# Mutating a minibinder against a YdhG-like domain-containing protein

Target, the YdhG-like domain-containing protein: MKSPWYEYLNKLDKEKRDIVVTILAIAKKHTLEPEETMSYGVPTLKSNGNYIIAVAAHKNHVGVYPFGEAPIIAVKHMLGDVKTSKGTICFPYNALPTEEQLAAIVAFNLNR

Starting binder, 77 residues: MLVEDMTLEELIEEGPDPDDEFEQHQFAYRVRELLEANPSPRPAELFRRFKAKVEAFLAGDEFQDTRDLFRRLRRAQ

The predicted pose of the binder on its target:
Amino acid sequence: MKSPWYEYLNKLDKEKRDIVVTILAIAKKHTLEPEETMSYGVPTLKSNGNYIIAVAAHKNHVGVYPFGEAPIIAVKHMLGDVKTSKGTICFPYNALPTEEQLAAIVAFNLNR
Amino acid sequence: MLVEDMTLEELIEEGPDPDDEFEQHQFAYRVRELLEANPSPRPAELFRRFKAKVEAFLAGDEFQDTRDLFRRLRRAQ
């Protein structure tokens, strides 16, 4: 049975696909009762109807979208110089998100 | 106003916040849906170029501001 992420992932070149798959797998491991879905063409995890995290590959960065400014503020201290904006954390390919950062984002949204 | 409730013209004219990449996805995805539902809106050439920019973003390219193209589209009508 195919994941709803399959079409998106198959359009990525192999390197970006492996990166996005790894990030989503780590985030899913930390997500209670995970549901895989798509939000506006972006691979997304939900838990019990609540939006947890979405991830997209761009030319020079991976966008991590934690569905609000509050989770970004909560994990900002762990991000160093990683660029953030409204609803977006921009991880360059030479500084991809760590499991600790992903787990913190997921935990915040699970307990919101 | 929710992206789902906006017309194609409202989406193009409003545009997403240039500092909000997820909002850029919301706008680009919805614009593509509306263009796929009406593949030949007038003027056809400007919408074709606009669709190409939207599809490039959704495929992972950087977002390109479309508001200037839309202003030219409106003047051409």
């Amino acid at each position: 049975m195919k994941s709803p992420w399959y079409e998106y992932l198959n359009k990525l070149d192999k390197e970006k696909r492996d990166i996005v798959v790894t990030i989503l797998a780590i985030a899913k491991k930390h997500t209670l009762e995970p549901e895989e879905t798509m939000s506006y063409g972006v691979p997304t995890l939900k838990s019990n109807g609540n939006y947890i995290i979405a991830v997209a590959a761009h030319k020079n960065h991976v966008g991590v979208y934690p569905f609000g400014e509050a989770p970004i503020i909560a994990v900002k201290h762990m991000l160093g110089d990683v660029k953030t904006s409204k609803g977006t954390i921009c991880f360059p390919y030479n500084a991809l998100p760590t499991e600790e950062q992903l787990a913190a984002i997921v935990a915040f949204n699970l307990n919101r | 106003m929710l992206v789902e409730d906006m017309t194609l013209e409202e989406l193009i004219e409003e545009g997403p916040d240039p500092d909000d990449e997820f909002e850029q996805h919301q706008f680009a995805y919805r614009v593509r849906e509306l263009l796929e539902a009406n593949p030949s809106p007038r003027p056809a050439e400007l919408f074709r170029r606009f669709k190409a920019k939207v599809e490039a973003f959704l495929a992972g390219d950087e977002f390109q501001d479309t508001r200037d193209l839309f202003r030219r589209l409106r003047r051409a009508q």

The site combined strand residues of the target, including Val42 and Tyr65, with loops carrying Tyr40, His58 to His61, and Ser85 to Thr88. The starting binder laid its second helix across this surface through Glu21, Phe22, His25, Gln26 and Tyr29. Its third helix and the following loop met target His58 and Lys59.

All structures and outcomes here are computed predictions, and none was checked by experiment. Each trial mutated the parent, meaning the best binder up to that point, and was compared with it. Mutations came three at a time, so their individual roles are inferences.

## The second helix and its flanking loops

Trial 1 combined E4S, D17N and E62L and gave a large predicted loss, with no reliable binding pose. In the parent, Glu4 had rested against target Tyr40 and hydrogen-bonded to it, Asp17 had no stable contact, and Glu62 only grazed target Lys59, Asn60 and His61. Each mutation removed a negative charge, which may have mattered near the target's lysines.

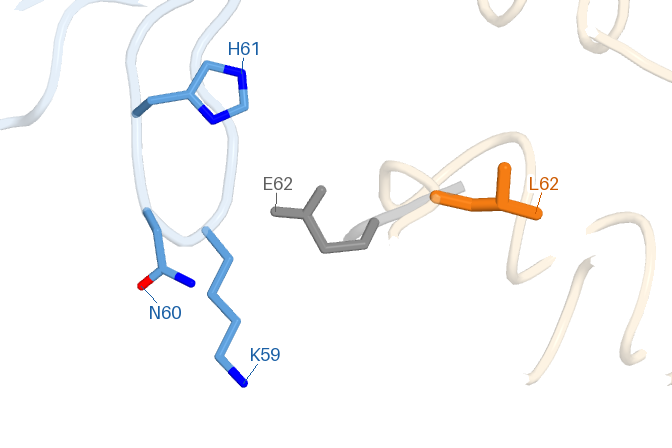
E62L beside target Lys59, Asn60 and His61, with the old side chain in gray, the new one in orange and target residues in blue. Here and below, any dashes link polar atoms that lie close in one sampled model; only those that persist from model to model count as bonds in the text.

In trial 2, D20Q, E21K and F22Y caused a large predicted loss, and the binder could not be placed with confidence. Its Glu21 had hydrogen-bonded to target His61 and Tyr65, and a lysine side chain cannot accept such bonds. Tyrosine also added a hydroxyl where binder Phe22 had sat among the target's aromatic rings, while Asp20 had been only marginally involved.

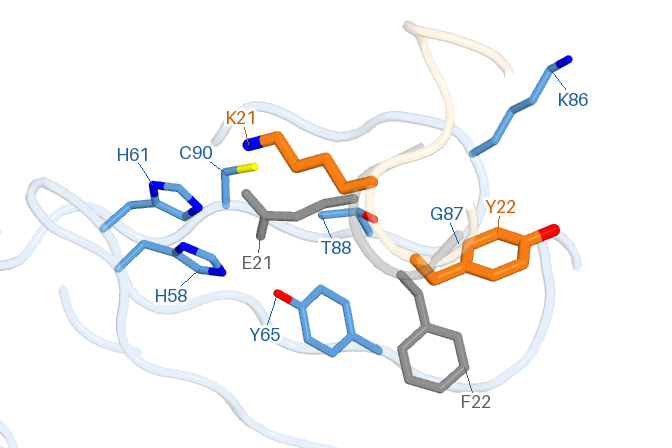
F22Y and E21K, overlaid on the parent's pose, near target His58, His61, Tyr65 and Thr88.

A large predicted loss followed E21Q, H25I and G60L in trial 3, again without a dependable pose. Glutamine removed the charge at binder position 21, and isoleucine could not reproduce the hydrogen bonds from His25 to target His58 and Tyr65. Leucine may also have strained the loop where binder Gly60 had bonded through its backbone to target His58 and Lys59.

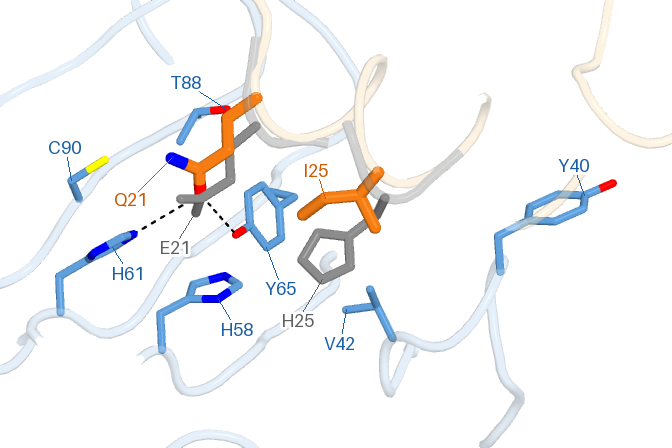
E21Q and H25I with target Val42, His58, His61 and Tyr65.

Trial 4 tried E21A, Q26L and F57L, for a large predicted loss and an uncertain pose. Alanine deleted the carboxylate of binder Glu21. The leucines replaced a polar side chain lying against target Tyr40 and an aromatic ring lying against target His58, so both hydrogen bonding and fit could have suffered.

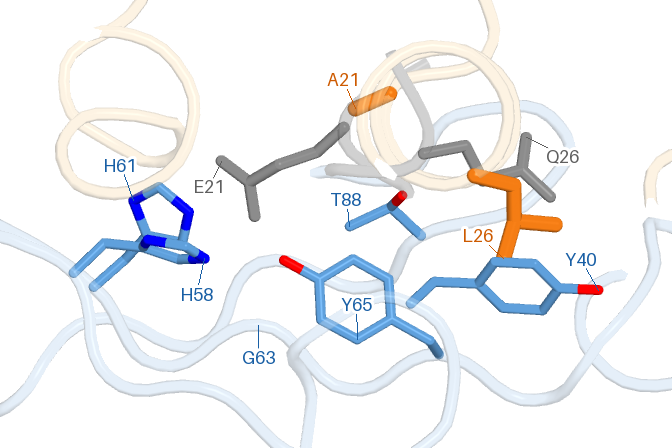
E21A and Q26L with target Tyr40, His58, His61 and Tyr65.

With E4L, D19G and E62Q, trial 5 produced a large predicted loss and no trustworthy placement. Leucine could not keep the hydrogen bond from binder Glu4 to target Tyr40. Binder Asp19 had bonded to target Ser85 through its backbone, which glycine could also do, although a more flexible loop might hold that geometry less well.

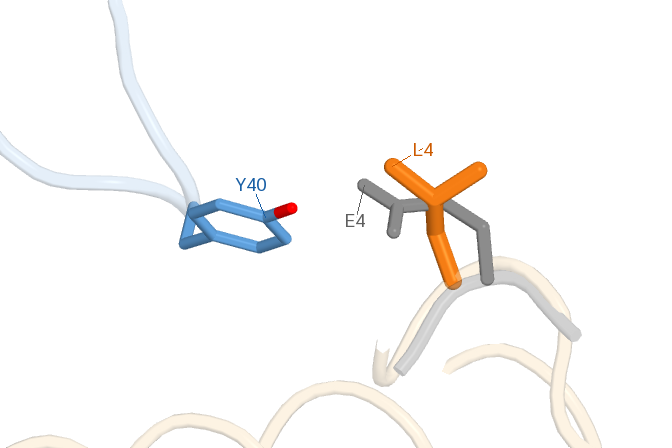
E4L, overlaid on the parent's pose, beside target Tyr40.

## The surface around target Tyr65 and Phe67

D20Y, F22D and H25Q brought a large predicted loss in trial 6, leaving the binding mode unresolved. Binder Phe22 had nestled against target Tyr40, Tyr65 and Phe67. Burying a small, charged aspartate among those rings would probably be costly, though the other mutations could have contributed.

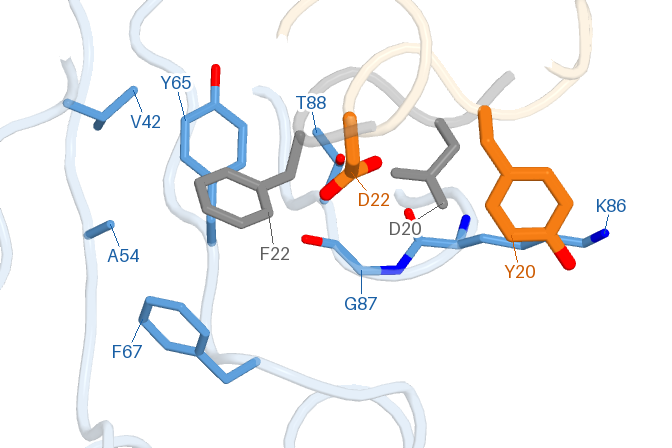
F22D and D20Y, overlaid on the parent's pose, near target Val42, Tyr65, Phe67 and Lys86.

Trial 7 introduced D17S, E21I and F22W and came out as a predicted loss. Tryptophan kept the phenylalanine's aromatic neighbors and also reached target Val42, Gly87 and, through a backbone hydrogen bond, Thr88. Binder Ile21, however, lay against target Ser85 and Thr88 without the glutamate's bonds to His61 and Tyr65. Binder Glu4 and Asp19 lost their hydrogen bonds too, so the polar losses may have outweighed the added packing.

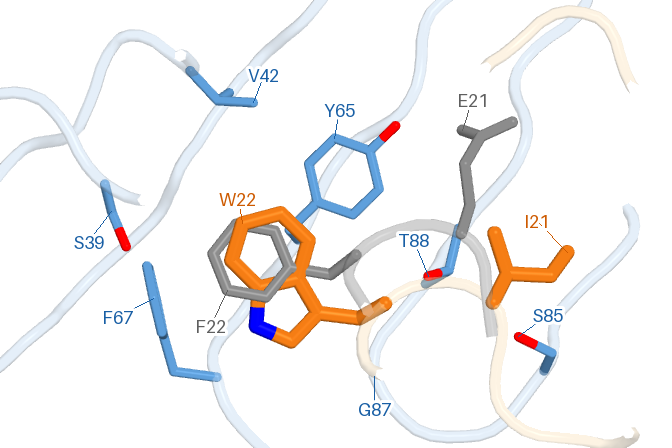
F22W and E21I with target Val42, Tyr65, Phe67, Ser85 and Thr88.

For D19P, F22L and D61S in trial 8, the result was a predicted loss. Leucine still touched target Tyr65 and Phe67 but no longer reached Tyr40. The backbone bonds from binder positions 19 and 61 to target Ser85 and His58 disappeared, and a new bond from binder Asp20 to target Gly87 apparently did not compensate.

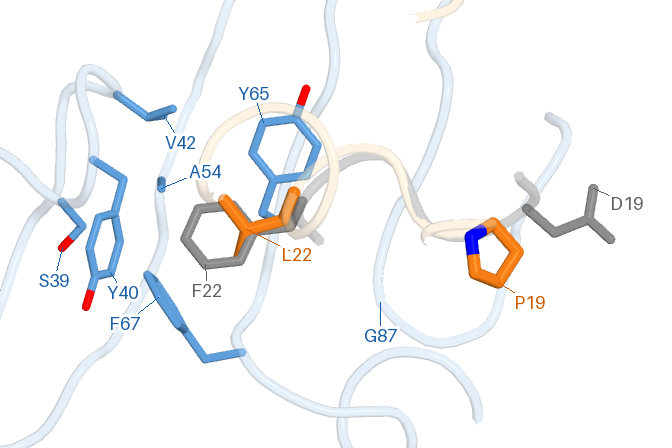
F22L and D19P with target Tyr40, Val42, Tyr65 and Phe67.

Trial 9 combined F22W, A59N and Q77L and gave a predicted gain. Binder Trp22 retained contact with target Tyr40, Tyr65 and Phe67, extended to Ser39, Val42 and Gly87, and made a backbone hydrogen bond to Thr88. Nearby, binder Asp20 gained bonds to target Ser85 and the Gly87 backbone.

Neither Asn59 nor Leu77 of the binder made steady contact, so the broader indole ring is the likeliest explanation, though it was not tested alone. Unlike in trial 7, binder Glu21 was still present. All three mutations were carried into the new parent.

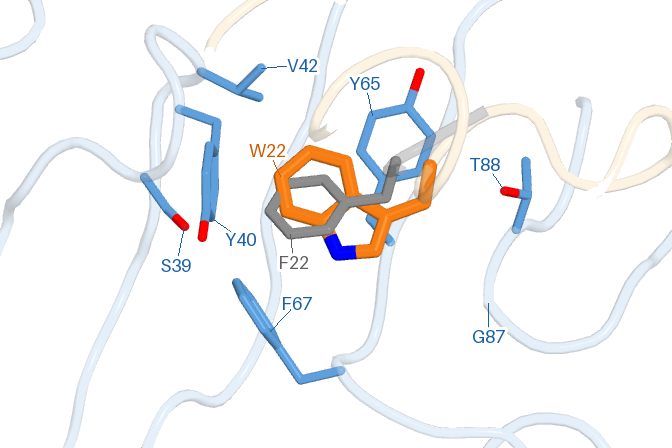
F22W among target Ser39, Tyr40, Val42, Tyr65, Phe67, Gly87 and Thr88.

E23Q, H25Y and Y29L led to a large predicted loss in trial 10, with no credible pose. In this parent, Glu23 formed a salt bridge with target Lys86, which neutral glutamine could not preserve. Tyrosine may have crowded the space beside target Val42, while leucine removed the ring that had covered target Tyr40 and Gly41.

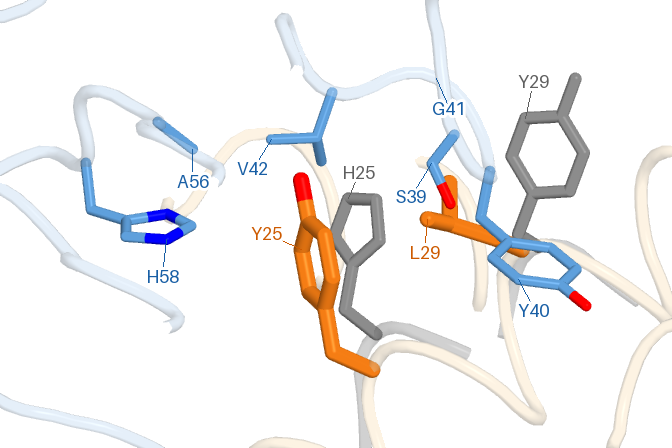
H25Y and Y29L with target Tyr40, Gly41, Val42 and His58.

Trial 11 made D20F, W22Y and Y29V, and the predicted loss was large. Phenylalanine still touched target Lys86 and Gly87 but had none of the aspartate's hydrogen bonds to that loop. Binder Tyr22 bonded to target Ser39 while losing Tyr40 and Gly87, and binder Val29 no longer reached target Gly41. The salt bridge from binder Glu23 went as well.

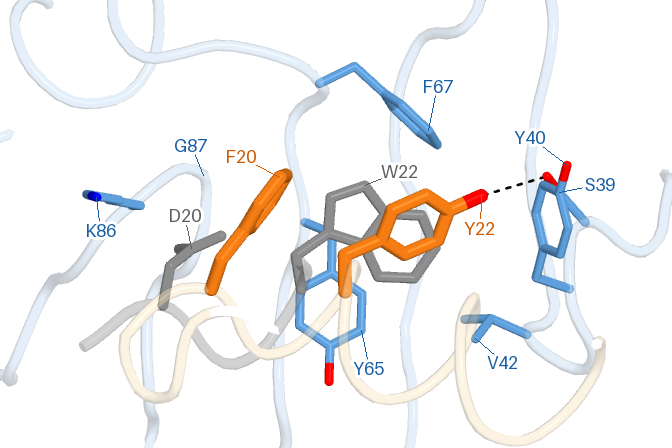
W22Y and D20F with target Ser39, Tyr65, Phe67, Lys86 and Gly87.

In trial 12, D17Y, W22V and Q26L gave a large predicted loss, and the binder's position became uncertain. Valine was probably too small to span the surface that tryptophan had covered. Tyrosine also removed the charge of binder Asp17, which in this parent paired with target Lys86.

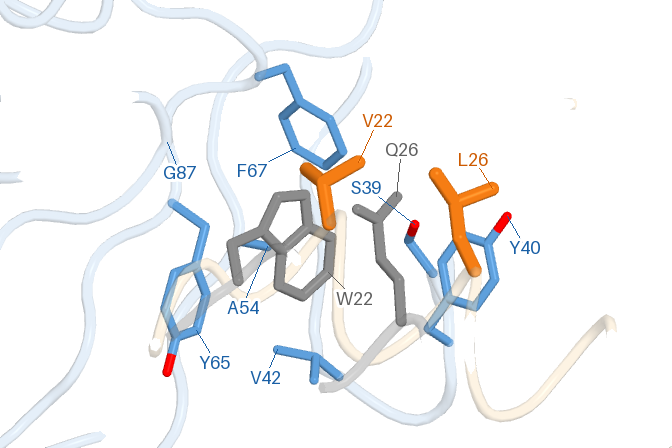
W22V and Q26L, overlaid on the parent's pose, near target Tyr40, Val42, Tyr65 and Phe67.

## The binder's N-terminal loop and third helix

A predicted gain came from E4R, D61E and Q64D in trial 13. Binder Glu4 had only brushed target Tyr40 in the parent, whereas Arg4 made a backbone hydrogen bond to it and both bonded to and lay against target Tyr51. Arginine's length and flat, hydrogen-donating tip plausibly suited that tyrosine.

Binder Glu21 also gained a bond to target His58 while losing its backbone bond to Thr88. Binder Phe57 reached target Tyr65, and the salt bridge from binder Asp17 lapsed. The new Glu61 and Asp64 had no lasting contacts, though indirect effects remain possible. This variant became the parent, with all three mutations.

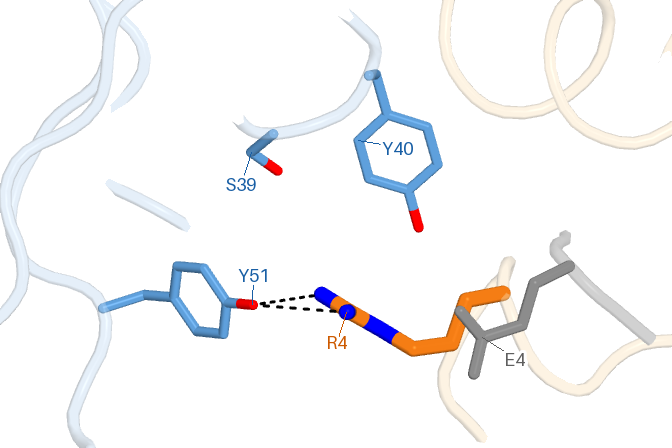
E4R with target Ser39, Tyr40 and Tyr51.

Trial 14 tested E23S, F57I and R75A and returned a large predicted loss. Binder Phe57 had fitted against target Val42, His58 and Tyr65, but the shorter, branched isoleucine held none of them. Serine gave up the salt bridge to target Lys86. Either change could explain the result, while binder Arg75 had made no regular contact.

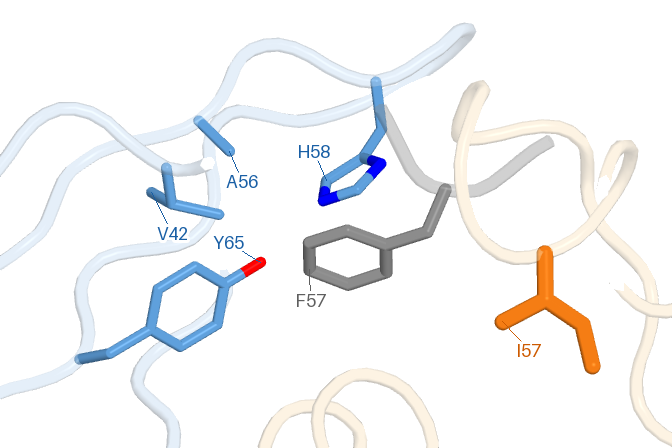
F57I with target Val42, Ala56, His58 and Tyr65.

## The target loops at Ser85 to Thr88 and Tyr40

D20E, H25L and Y29Q produced a large predicted loss in trial 15. Glutamate preserved the aspartate's hydrogen bonds but lost its packing against target Ser85 and Lys86. Binder Leu25 touched target Tyr65 in place of the histidine's bond to the Tyr40 backbone, and binder Gln29 stayed against target Tyr40. Bonds from binder Asp19 to target Ser85 and from binder Glu21 to target His58 also vanished, suggesting a poorer overall fit.

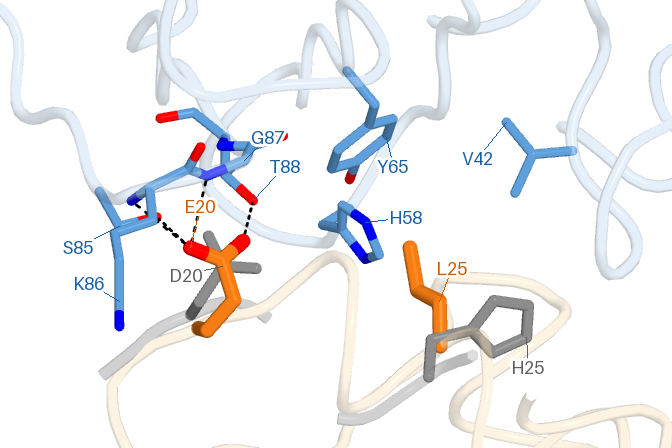
D20E and H25L with target Tyr65 and Ser85 to Thr88.

With D19E, D20S and G60Y, trial 16 showed a large predicted loss. Binder Asp20 had bonded all along target Ser85 to Thr88, whereas serine kept only the bond to the Lys86 backbone. Binder Glu19 lost the backbone bond to target Ser85, and binder Tyr60 lost the one to target Lys59, perhaps because that loop needed glycine's conformational freedom.

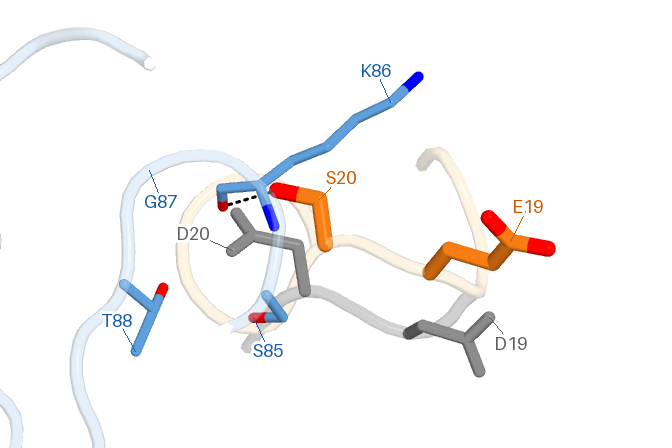
D20S and D19E with target Ser85, Lys86, Gly87 and Thr88.

Trial 17 brought together D17A, Q26Y and L58I, for a large predicted loss. Binder Tyr26 lay against target Tyr40 as glutamine had, but Ile58 lost the leucine's contact with target Gly41 and only skimmed target Tyr8. Binder Arg4 and His25 both lost their bonds to target Tyr40. That loop may have been seated less well, although the contacts only partly explain the size of the loss.

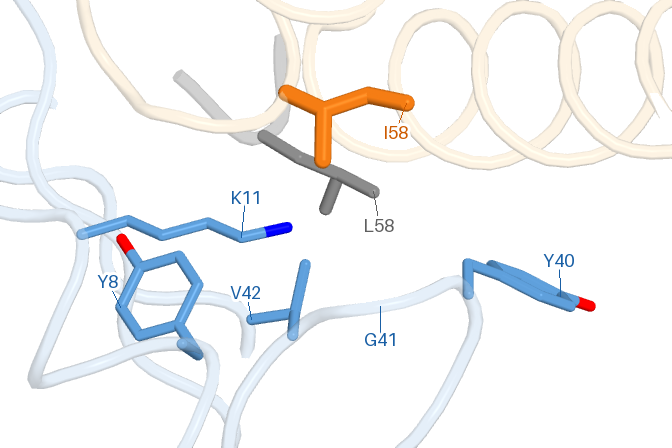
L58I with target Tyr8, Lys11, Tyr40, Gly41 and Val42.

The predicted loss was large for D20N, E23I and L58F in trial 18. Asparagine is about the size of aspartate, yet it bonded only to the backbone of target Lys86, suggesting that this loop's backbone amides and hydroxyls favored a carboxylate. Isoleucine removed the salt bridge to the same lysine, and phenylalanine traded contact with target Gly41 for a glancing approach to Tyr40.

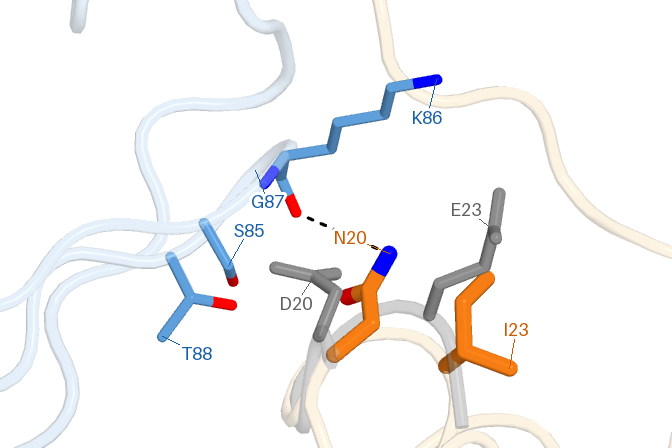
D20N and E23I with target Ser85, Lys86, Gly87 and Thr88.

In trial 19, D20T, Y29Q and G60E resulted in a large predicted loss, with no reliable pose to inspect. The binder had given up its carboxylate at the target's Ser85 loop, its ring against target Tyr40 and its glycine beside target Lys59. Any of these could have been responsible.

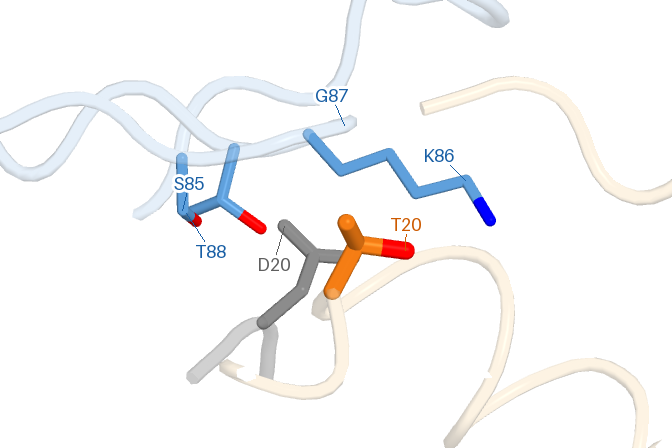
D20T, overlaid on the parent's pose, beside target Ser85 to Thr88.

## The interface as a whole

The best design was the trial 13 variant, a large predicted gain over the start. It carried E4R, F22W, A59N, D61E, Q64D and Q77L.

Final binder: MLVRDMTLEELIEEGPDPDDEWEQHQFAYRVRELLEANPSPRPAELFRRFKAKVEAFLNGEEFDDTRDLFRRLRRAL

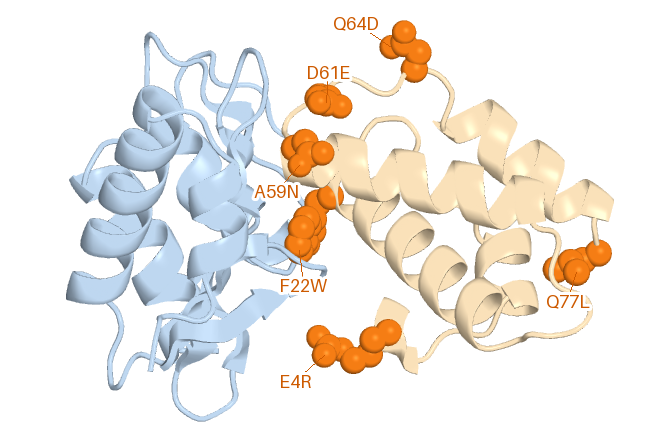
The final complex, with the target in pale blue, the binder in pale orange and side chains that differ from the start as orange spheres.

The predictions favored a large aromatic side chain flanked by acids. Binder Trp22 covered target Tyr40, Val42, Ala54, Tyr65 and Phe67. Beside it, Asp20 bonded to the target's Ser85 to Thr88 loop, Glu21 bonded to target His58, His61 and Tyr65, and Glu23 paired with target Lys86.

Around that center, the favored binder had Arg4 against target Tyr51, a hydrogen-bonding His25 with Gln26 and Tyr29 along target Tyr40, an aromatic Phe57 against target His58 and Tyr65, Leu58 on target Gly41, and Gly60 for backbone pairing with target Lys59. The mutations at binder positions 59, 61, 64 and 77 made no steady contacts and may simply have been passengers.

The predictions argued against neutralizing or reversing the binder's acids at 20, 21 and 23, shrinking or charging position 22, putting hydrophobic residues at 25, dropping the rings at 29 and 57, and adding a side chain at 60. Each of these preferences rests on mutations made in combination.